# Substitutions in a minibinder against a Roseicyclus head-tail adaptor

The starting design was a helical minibinder of 84 residues, modelled with its third helix lying across the strands and loops of a head-tail adaptor from Roseicyclus.

Target sequence: MSAPEMNRRLALEAPERAADGAGGFSEIWVTRGHVWAAVETRGAGREVDQAARVQLKIMMRAVPQGAGARPDASMRFRDGARVYRIEAVHEGDPLGRTLLCFALEEVGR

Starting binder sequence: GPLTEEELESKVSHLGLRAAREEEGAEEELMEAARSIDDEEKLKDIMAFTLPYILFKMDDPEEGREKMDEVQELFEEVLEELRQ

In silico complex, binder last:
Amino acid sequence: MSAPEMNRRLALEAPERAADGAGGFSEIWVTRGHVWAAVETRGAGREVDQAARVQLKIMMRAVPQGAGARPDASMRFRDGARVYRIEAVHEGDPLGRTLLCFALEEVGR
Amino acid sequence: GPLTEEELESKVSHLGLRAAREEEGAEEELMEAARSIDDEEKLKDIMAFTLPYILFKMDDPEEGREKMDEVQELFEEVLEELRQ
């Protein structure tokens, strides 16, 4: 059971290449695991980003380096139809027991 | 019944945020709650959640880091007391 503040179950997805059946490759997103997290918006998208990218903070418990559900900046979170592209992952506390991720919401694909 | 670990974590993290916002009496309530924890590892776990929670909830990142550092000093005071 997660802490009450960490009440959103997010899928962690990583990009992979998949054959497209025509001799080429396309990028697909593969679920690496799920995490319980708290999600907070930082405000409306920047004026330059009129495509409505919302900036987010995502707090979760730390997972070991190399674990399948350890987020990094090449990955994204999925919450249903919402997709959060990870910009940065930081340790949230001096003991390394939490992670604080900074992300941008994108139109889901 | 007594608070679960998750409920205690939530209580202390909210007190930490209220203290970071300089709400009257919040620092005393935070210290009282932290001092009620008699297990060093449990107190460390609760600190580890409380500190990022402050940064997570506060709008200004520089202010958030400053307040997080101030609250960390309070936790470290309690940790030192517990070790004695």
């Amino acid at each position: 059971m997660s802490a009450p503040e960490m009440n959103r179950r997010l899928a962690l997805e990583a990009p992979e290449r998949a054959a497209d059946g025509a001799g080429g490759f396309s990028e697909i997103w593969v679920t690496r695991g799920h995490v319980w997290a708290a999600v907070e918006t930082r405000g409306a998208g920047r004026e330059v980003d009129q495509a409505a990218r919302v900036q987010l903070k995502i707090m979760m418990r730390a997972v070991p380096q190399g674990a399948g559900a350890r987020p990094d900046a090449s990955m994204r979170f999925r919450d249903g139809a919402r997709v959060y592209r990870i910009e940065a992952v930081h340790e949230g506390d001096p003991l390394g027991r939490t992670l604080l991720c900074f992300a941008l919401e994108e139109v889901g694909r | 019944g007594p608070l679960t670990e998750e409920e205690l974590e939530s209580k202390v993290s909210h007190l930490g945020l209220r203290a970071a916002r300089e709400e009257e009496g919040a620092e005393e309530e935070l210290m009282e709650a932290a001092r009620s924890i008699d297990d060093e590892e449990k107190l460390k776990d609760i600190m580890a959640f409380t500190l990022p929670y402050i940064l997570f909830k506060m709008d200004d990142p520089e202010e958030g880091r400053e307040k997080m550092d101030e609250v960390q000093e309070l936790f470290e005071e309690v940790l030192e007391e517990l070790r004695q």

At one end of that helix, binder Glu41 and Asp45 formed salt bridges with target Arg97. In the middle, binder Phe49, Pro52 and Tyr53 gathered around target Met59. At the far end, binder Phe56 lay across the target strands bearing Ala38 to Glu40 and Lys57 to Met59. The binder's first helix reached the target's N-terminal segment and Arg61.

Every structure described here, and every gain, loss or lack of change, was computed rather than measured. Each trial was made on the parent sequence, meaning the best design up to that point, and compared with it.

## Trial 1: glutamate 41 to aspartate

Changing binder glutamate 41 to aspartate, in the third helix, was predicted to be strongly deleterious. The glutamate had formed a salt bridge with target Arg97, whereas the aspartate only grazed it, and binder Met47 also lost its contact with target Leu95. Aspartate has the same charge but is one methylene shorter, so reach was probably what mattered. The parent sequence was kept.

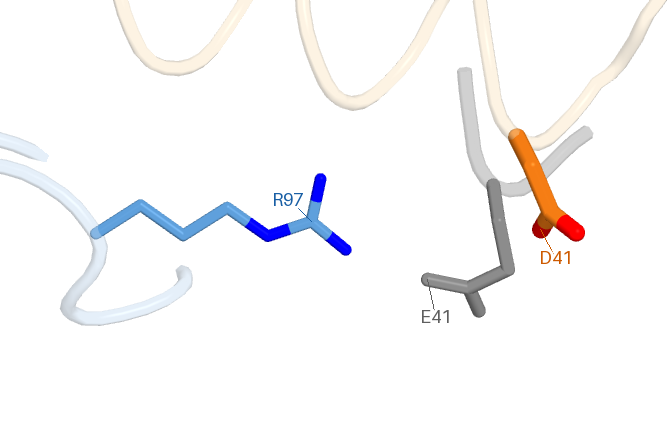
Binder glutamate 41 to aspartate beside target Arg97, with the old side chain in gray, the new one in orange and the target in blue. These views use one predicted model apiece and draw its polar contacts as dashes; the text follows the consensus of the predictions, so the two can differ.

## Trial 2: glutamine 72 to glutamate

For binder glutamine 72 to glutamate, in the fourth helix, the predicted effect was negative. Both side chains made only glancing contact with target Pro94, so the contacts did not explain why the added charge fared worse. The glutamine stayed.

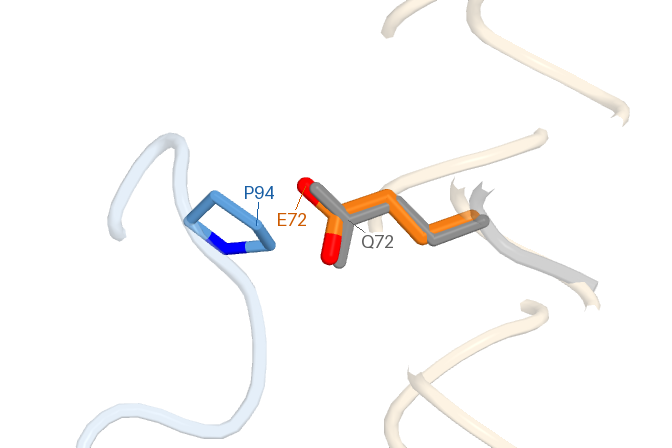
Binder glutamine 72 to glutamate, with target Pro94.

## Trial 3: tyrosine 53 to phenylalanine

Binder tyrosine 53 to phenylalanine, in the third helix, was predicted to be beneficial. Either ring rested against target Glu5 and Met59, so no new contact accounted for the gain. The tyrosine hydroxyl had made no hydrogen bond to the target, and removing it may have spared the cost of shielding a polar group from water. This design became the parent sequence.

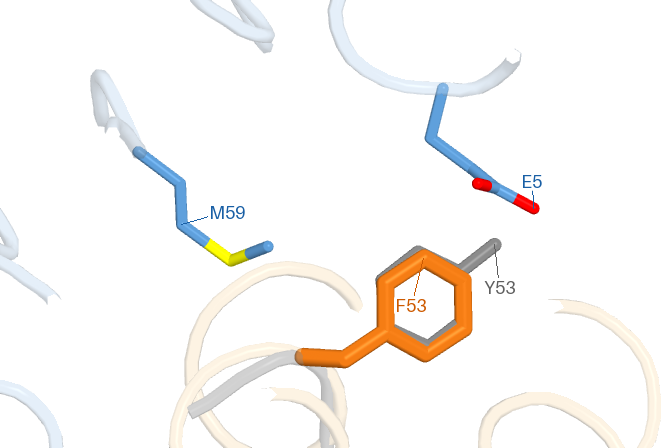
Binder tyrosine 53 to phenylalanine, with target Glu5 and Met59.

## Trial 4: glutamate 6 to aspartate

In the first helix, binder glutamate 6 to aspartate was predicted to be neutral. Both residues merely brushed the target's N-terminus, around Met1 to Pro4, which suggested that little depended on their length. Binder Lys57 stopped packing against target Glu40, at no evident cost. The substitution was not adopted.

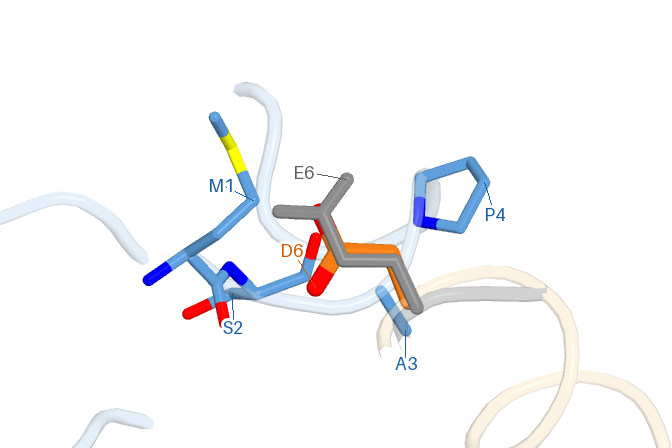
Binder glutamate 6 to aspartate, with target Met1, Ser2, Ala3 and Pro4.

## Trial 5: serine 13 to lysine

Replacing binder serine 13 with lysine, also in the first helix, had a negative predicted effect. The serine had scarcely reached target Glu5, while the lysine formed a salt bridge with it, and binder Phe49 gained contact with target Thr98. However, binder Ser10 lost its hydrogen bond to that same glutamate, binder His14 lost its packing there, and the bridge from binder Glu9 to target Arg61 broke. The new ion pair seemed to displace more than it supplied, and the serine was retained.

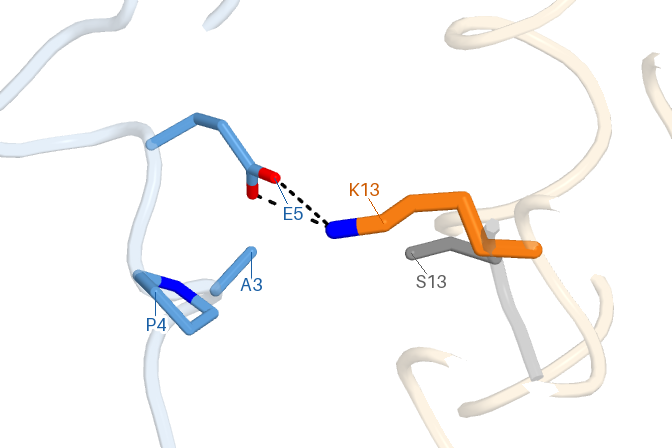
Binder serine 13 to lysine, with target Ala3, Pro4 and Glu5.

## Trial 6: phenylalanine 53 to methionine and phenylalanine 56 to tyrosine

Together, binder phenylalanine 53 to methionine and phenylalanine 56 to tyrosine were predicted to be strongly deleterious. Binder Met53 gave up the ring's contact with target Glu5 and hardly reached target Met59. Binder Tyr56 stayed on the strands and added hydrogen bonding to the backbone of target Val39 and Glu40, but no longer packed against Val39 or Ile58.

Elsewhere, binder Gln72 settled against target Pro94, while binder Ser10 and His14 let go of target Glu5 and binder Lys57 lost its packing with target Glu40. Thinner nonpolar packing may have outweighed the new hydrogen bonding, though neither substitution could be blamed alone. Both were discarded.

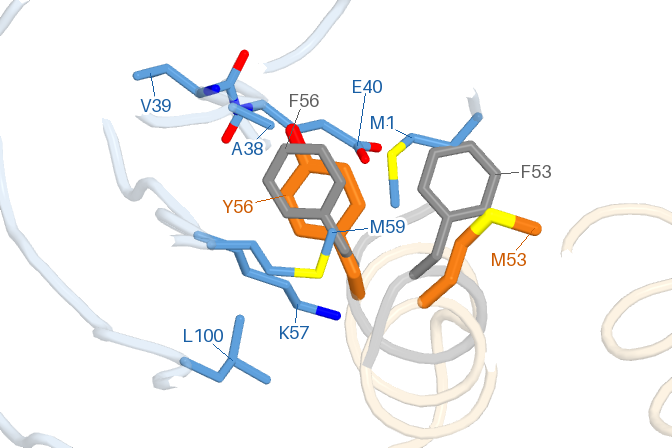
Binder phenylalanine 53 to methionine and phenylalanine 56 to tyrosine, with target residues including Val39, Glu40, Lys57 and Met59.

## Trial 7: phenylalanine 49 to methionine and glutamine 72 to histidine

The predicted effect of pairing binder phenylalanine 49 to methionine with glutamine 72 to histidine was positive. Binder Met49 kept the ring's contacts with target Met6 and Met59, but exchanged Ala3 and Glu5 for Pro4 and Arg61. Binder His72 lay against target Pro94, which the glutamine had only skimmed. Binder Phe53 moved from target Glu5 to Pro4, and binder Ser10 and His14 also released Glu5.

A flexible methionine may have fitted this uneven surface better, and a flat imidazole is a plausible partner for a proline ring, but their contributions could not be separated. Both entered the parent sequence.

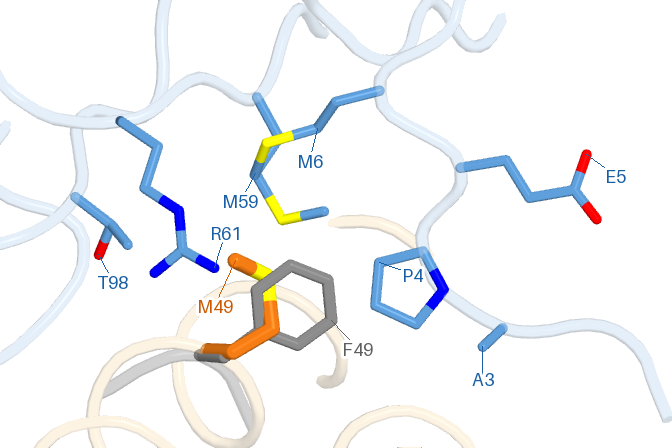
Binder phenylalanine 49 to methionine, with target residues including Pro4, Met6, Met59 and Arg61.

## Trial 8: proline 52 to alanine

Binder proline 52 to alanine, within the third helix, was predicted to be beneficial. The alanine kept the proline's contacts with target Met59, Gly92 and Thr98, and added a backbone-to-backbone hydrogen bond with Gly92. Proline lacks an amide hydrogen and distorts helices, so removing it probably let the main chain meet the target loop more comfortably.

Binder Lys44 gained packing with target Arg97, as did binder Met68 with target Pro94. In exchange, binder Ala48 lost its backbone hydrogen bond to target Thr98, and binder Leu55 left target Leu100. The alanine was carried forward.

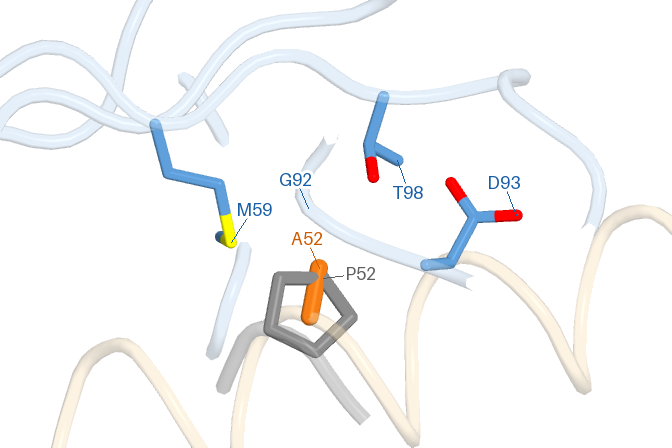
Binder proline 52 to alanine, with target Met59, Gly92, Asp93 and Thr98.

## Trial 9: alanine 48 to methionine and lysine 57 to leucine

Combining binder alanine 48 to methionine with lysine 57 to leucine had a strongly negative predicted effect. Binder Ala48 had sat against target Asp93 and Arg97, and binder Lys57 had formed a salt bridge with target Glu40. The variant could not be placed reliably on the target, so its contacts were unknown. Crowding by the methionine, loss of the ion pair, or both could have been responsible. The parent sequence stood.

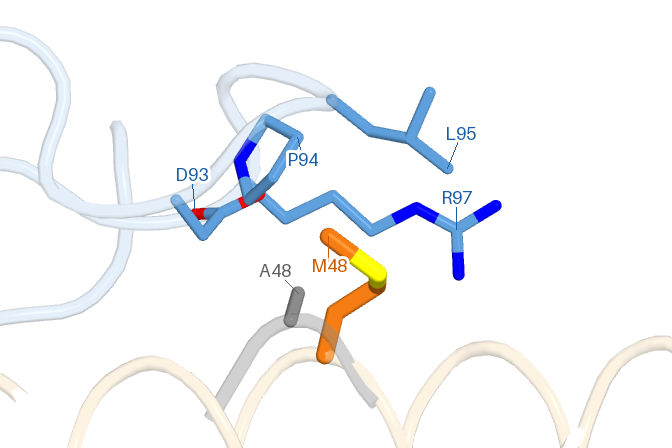
Binder alanine 48 to methionine, with target Asp93, Pro94, Leu95 and Arg97.

## Trial 10: phenylalanine 56 to leucine

On its own, binder phenylalanine 56 to leucine was predicted to be neutral. The leucine kept contact with target Glu40, Lys57 and Met59, along with the backbone hydrogen bond to target Lys57. It fell short of target Ala38, Val39, Ile58 and Leu100, and binder Met49 lost contact with target Arg61. A smaller nonpolar group covering the centre of this patch was apparently enough. With nothing gained, the phenylalanine remained.

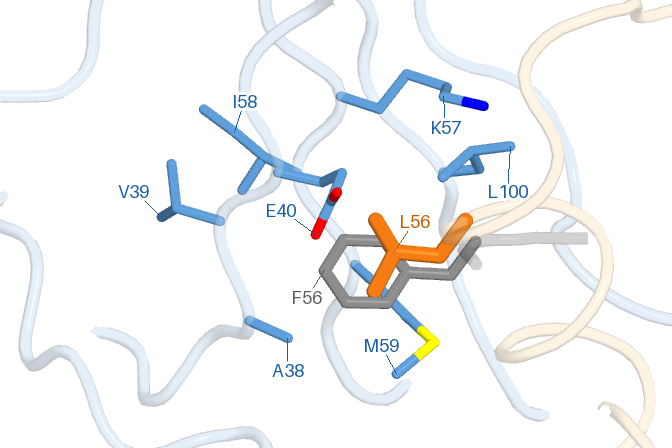
Binder phenylalanine 56 to leucine, with target Ala38 to Glu40, Lys57 to Met59 and Leu100.

## Trial 11: phenylalanine 56 to lysine

For binder phenylalanine 56 to lysine, the predicted effect was strongly negative. The lysine formed a salt bridge with target Glu40 and still lay against target Ala38, Met59 and Leu100. However, it lost target Val39, Ile58 and Lys57, including the backbone hydrogen bond, and binder Met49 came away from target Met59. The ion pair probably could not repay those losses and the cost of putting a charge on a largely nonpolar patch. The substitution was dropped.

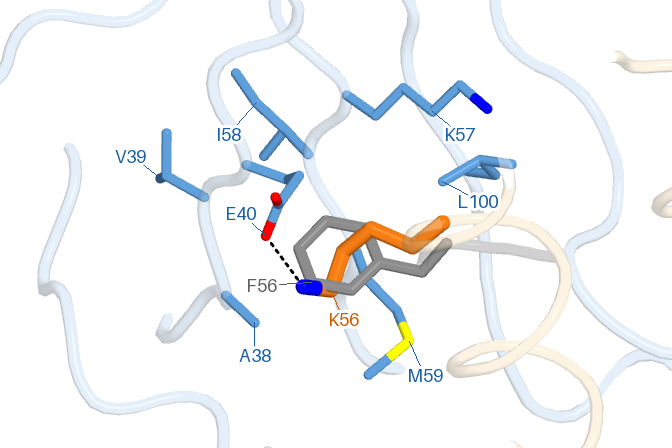
Binder phenylalanine 56 to lysine, with target residues including Ala38, Glu40, Lys57 and Met59.

## Trial 12: phenylalanine 56 to glutamate and methionine 68 to lysine

Binder phenylalanine 56 to glutamate, made alongside methionine 68 to lysine, was predicted to be deleterious. Binder Glu56 kept the backbone hydrogen bond, but its packing shrank to target Glu40 and Met59, and its negative charge sat close to that of Glu40. In the fourth helix, binder Lys68 made no lasting contact where the methionine had covered target Pro94. Binder Met49 also lost target Arg61. Either new charge could have contributed to the decline, and neither was kept.

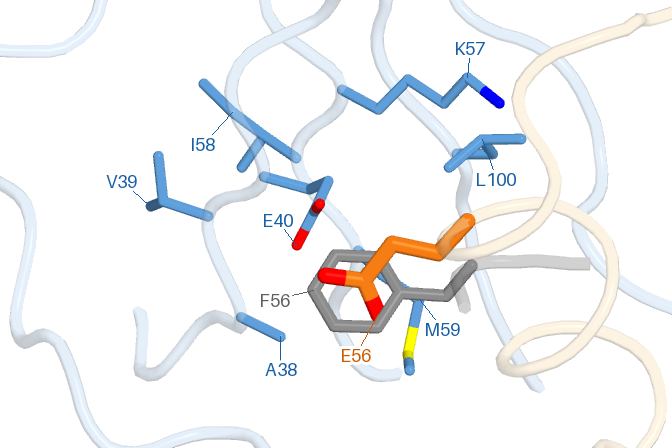
Binder phenylalanine 56 to glutamate, with target residues including Glu40, Lys57 and Met59.

## Trial 13: glutamate 9 to aspartate

Shortening binder glutamate 9 to aspartate, in the first helix, was predicted to be neutral. The salt bridge to target Arg61 disappeared and the aspartate only grazed target Pro4, but binder Asp45 took up a bridge with Arg61, perhaps compensating. Binder Lys44 moved off target Arg97, losing both packing and a like-charge approach, and binder Met49 left target Met59. The parent sequence was unchanged.

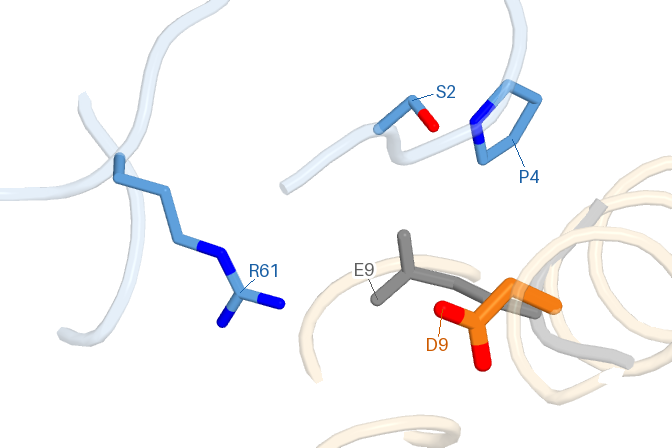
Binder glutamate 9 to aspartate, with target Ser2, Pro4 and Arg61.

## Trial 14: phenylalanine 56 to asparagine

Binder phenylalanine 56 to asparagine had a negative predicted effect. The backbone hydrogen bond to target Lys57 survived, but packing was reduced to target Glu40 and Met59. Since the similarly sized leucine had been tolerated, the likely difficulty was the amide's polarity, together with the lost packing against target Lys57. The phenylalanine was kept.

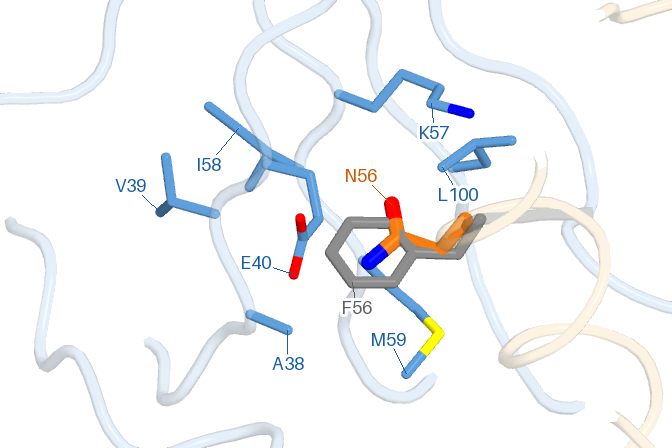
Binder phenylalanine 56 to asparagine, with target residues including Glu40, Lys57 and Met59.

## Trial 15: methionine 58 to leucine

In the loop after the third helix, binder methionine 58 to leucine was predicted to be neutral. Both residues met target Lys57 through a backbone hydrogen bond, which presumably left little for the side chain to influence. The leucine was not taken forward.

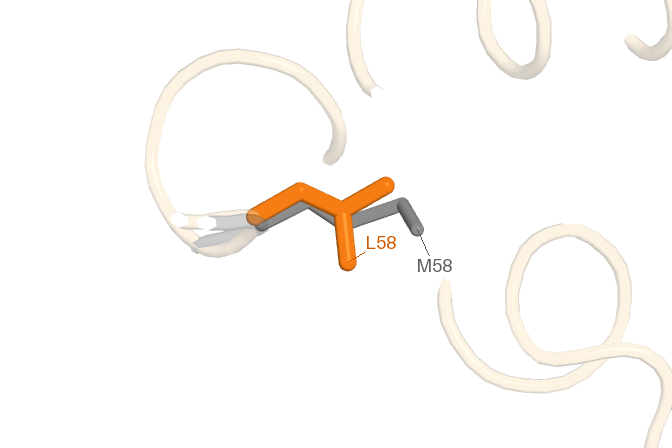
Binder methionine 58 to leucine, with no target residue near enough to be drawn.

## Trial 16: glutamate 6 to aspartate

Applied to the current parent sequence, binder glutamate 6 to aspartate was again predicted to be neutral. Neither side chain now held a persistent contact with the target, consistent with a position outside the interface. The glutamate stayed.

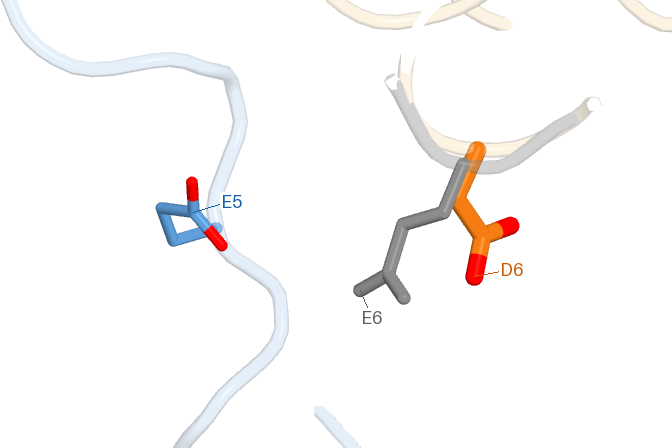
Binder glutamate 6 to aspartate, with target Glu5.

## The resulting design

The best design came from trial 8 and carried tyrosine 53 to phenylalanine, phenylalanine 49 to methionine, glutamine 72 to histidine and proline 52 to alanine. It was predicted to be far better than the start, with a confidently modelled interface.

Final binder sequence: GPLTEEELESKVSHLGLRAAREEEGAEEELMEAARSIDDEEKLKDIMAMTLAFILFKMDDPEEGREKMDEVHELFEEVLEELRQ

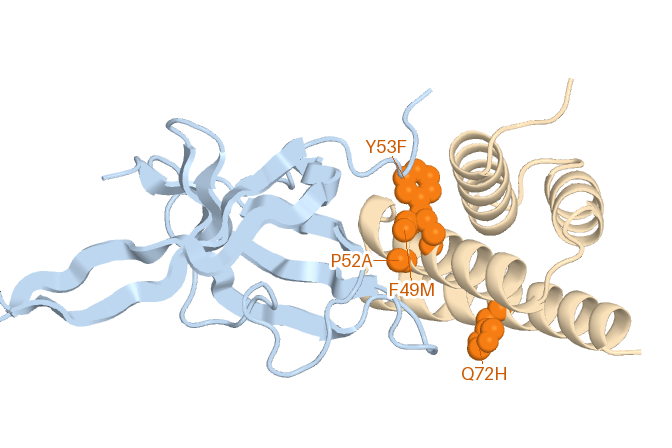
The whole final complex, with the target in pale blue, the binder in pale orange and the side chains that differ from the start as orange spheres.

## What this target wants from a binder

The predictions favored a helix with a nonpolar centre and charged ends. Around target Met59 and the N-terminal segment, they preferred binder Ala52 to proline and Phe53 to tyrosine. Binder Met49 there and His72 on target Pro94 were favored as a pair. Binder position 56 called for a nonpolar side chain, with phenylalanine and leucine about equal, and its backbone bonded to target Lys57. At binder position 41, the predictions favored an acid long enough to reach target Arg97.

Binder Ala48 and Lys57 appeared safest left alone, although they were only changed together, while conservative substitutions at binder positions 6, 9 and 58 made little difference. The predictions argued against polar or charged side chains at 56, glutamate at 72 and lysine at 13, and against adding a salt bridge at the expense of existing contacts.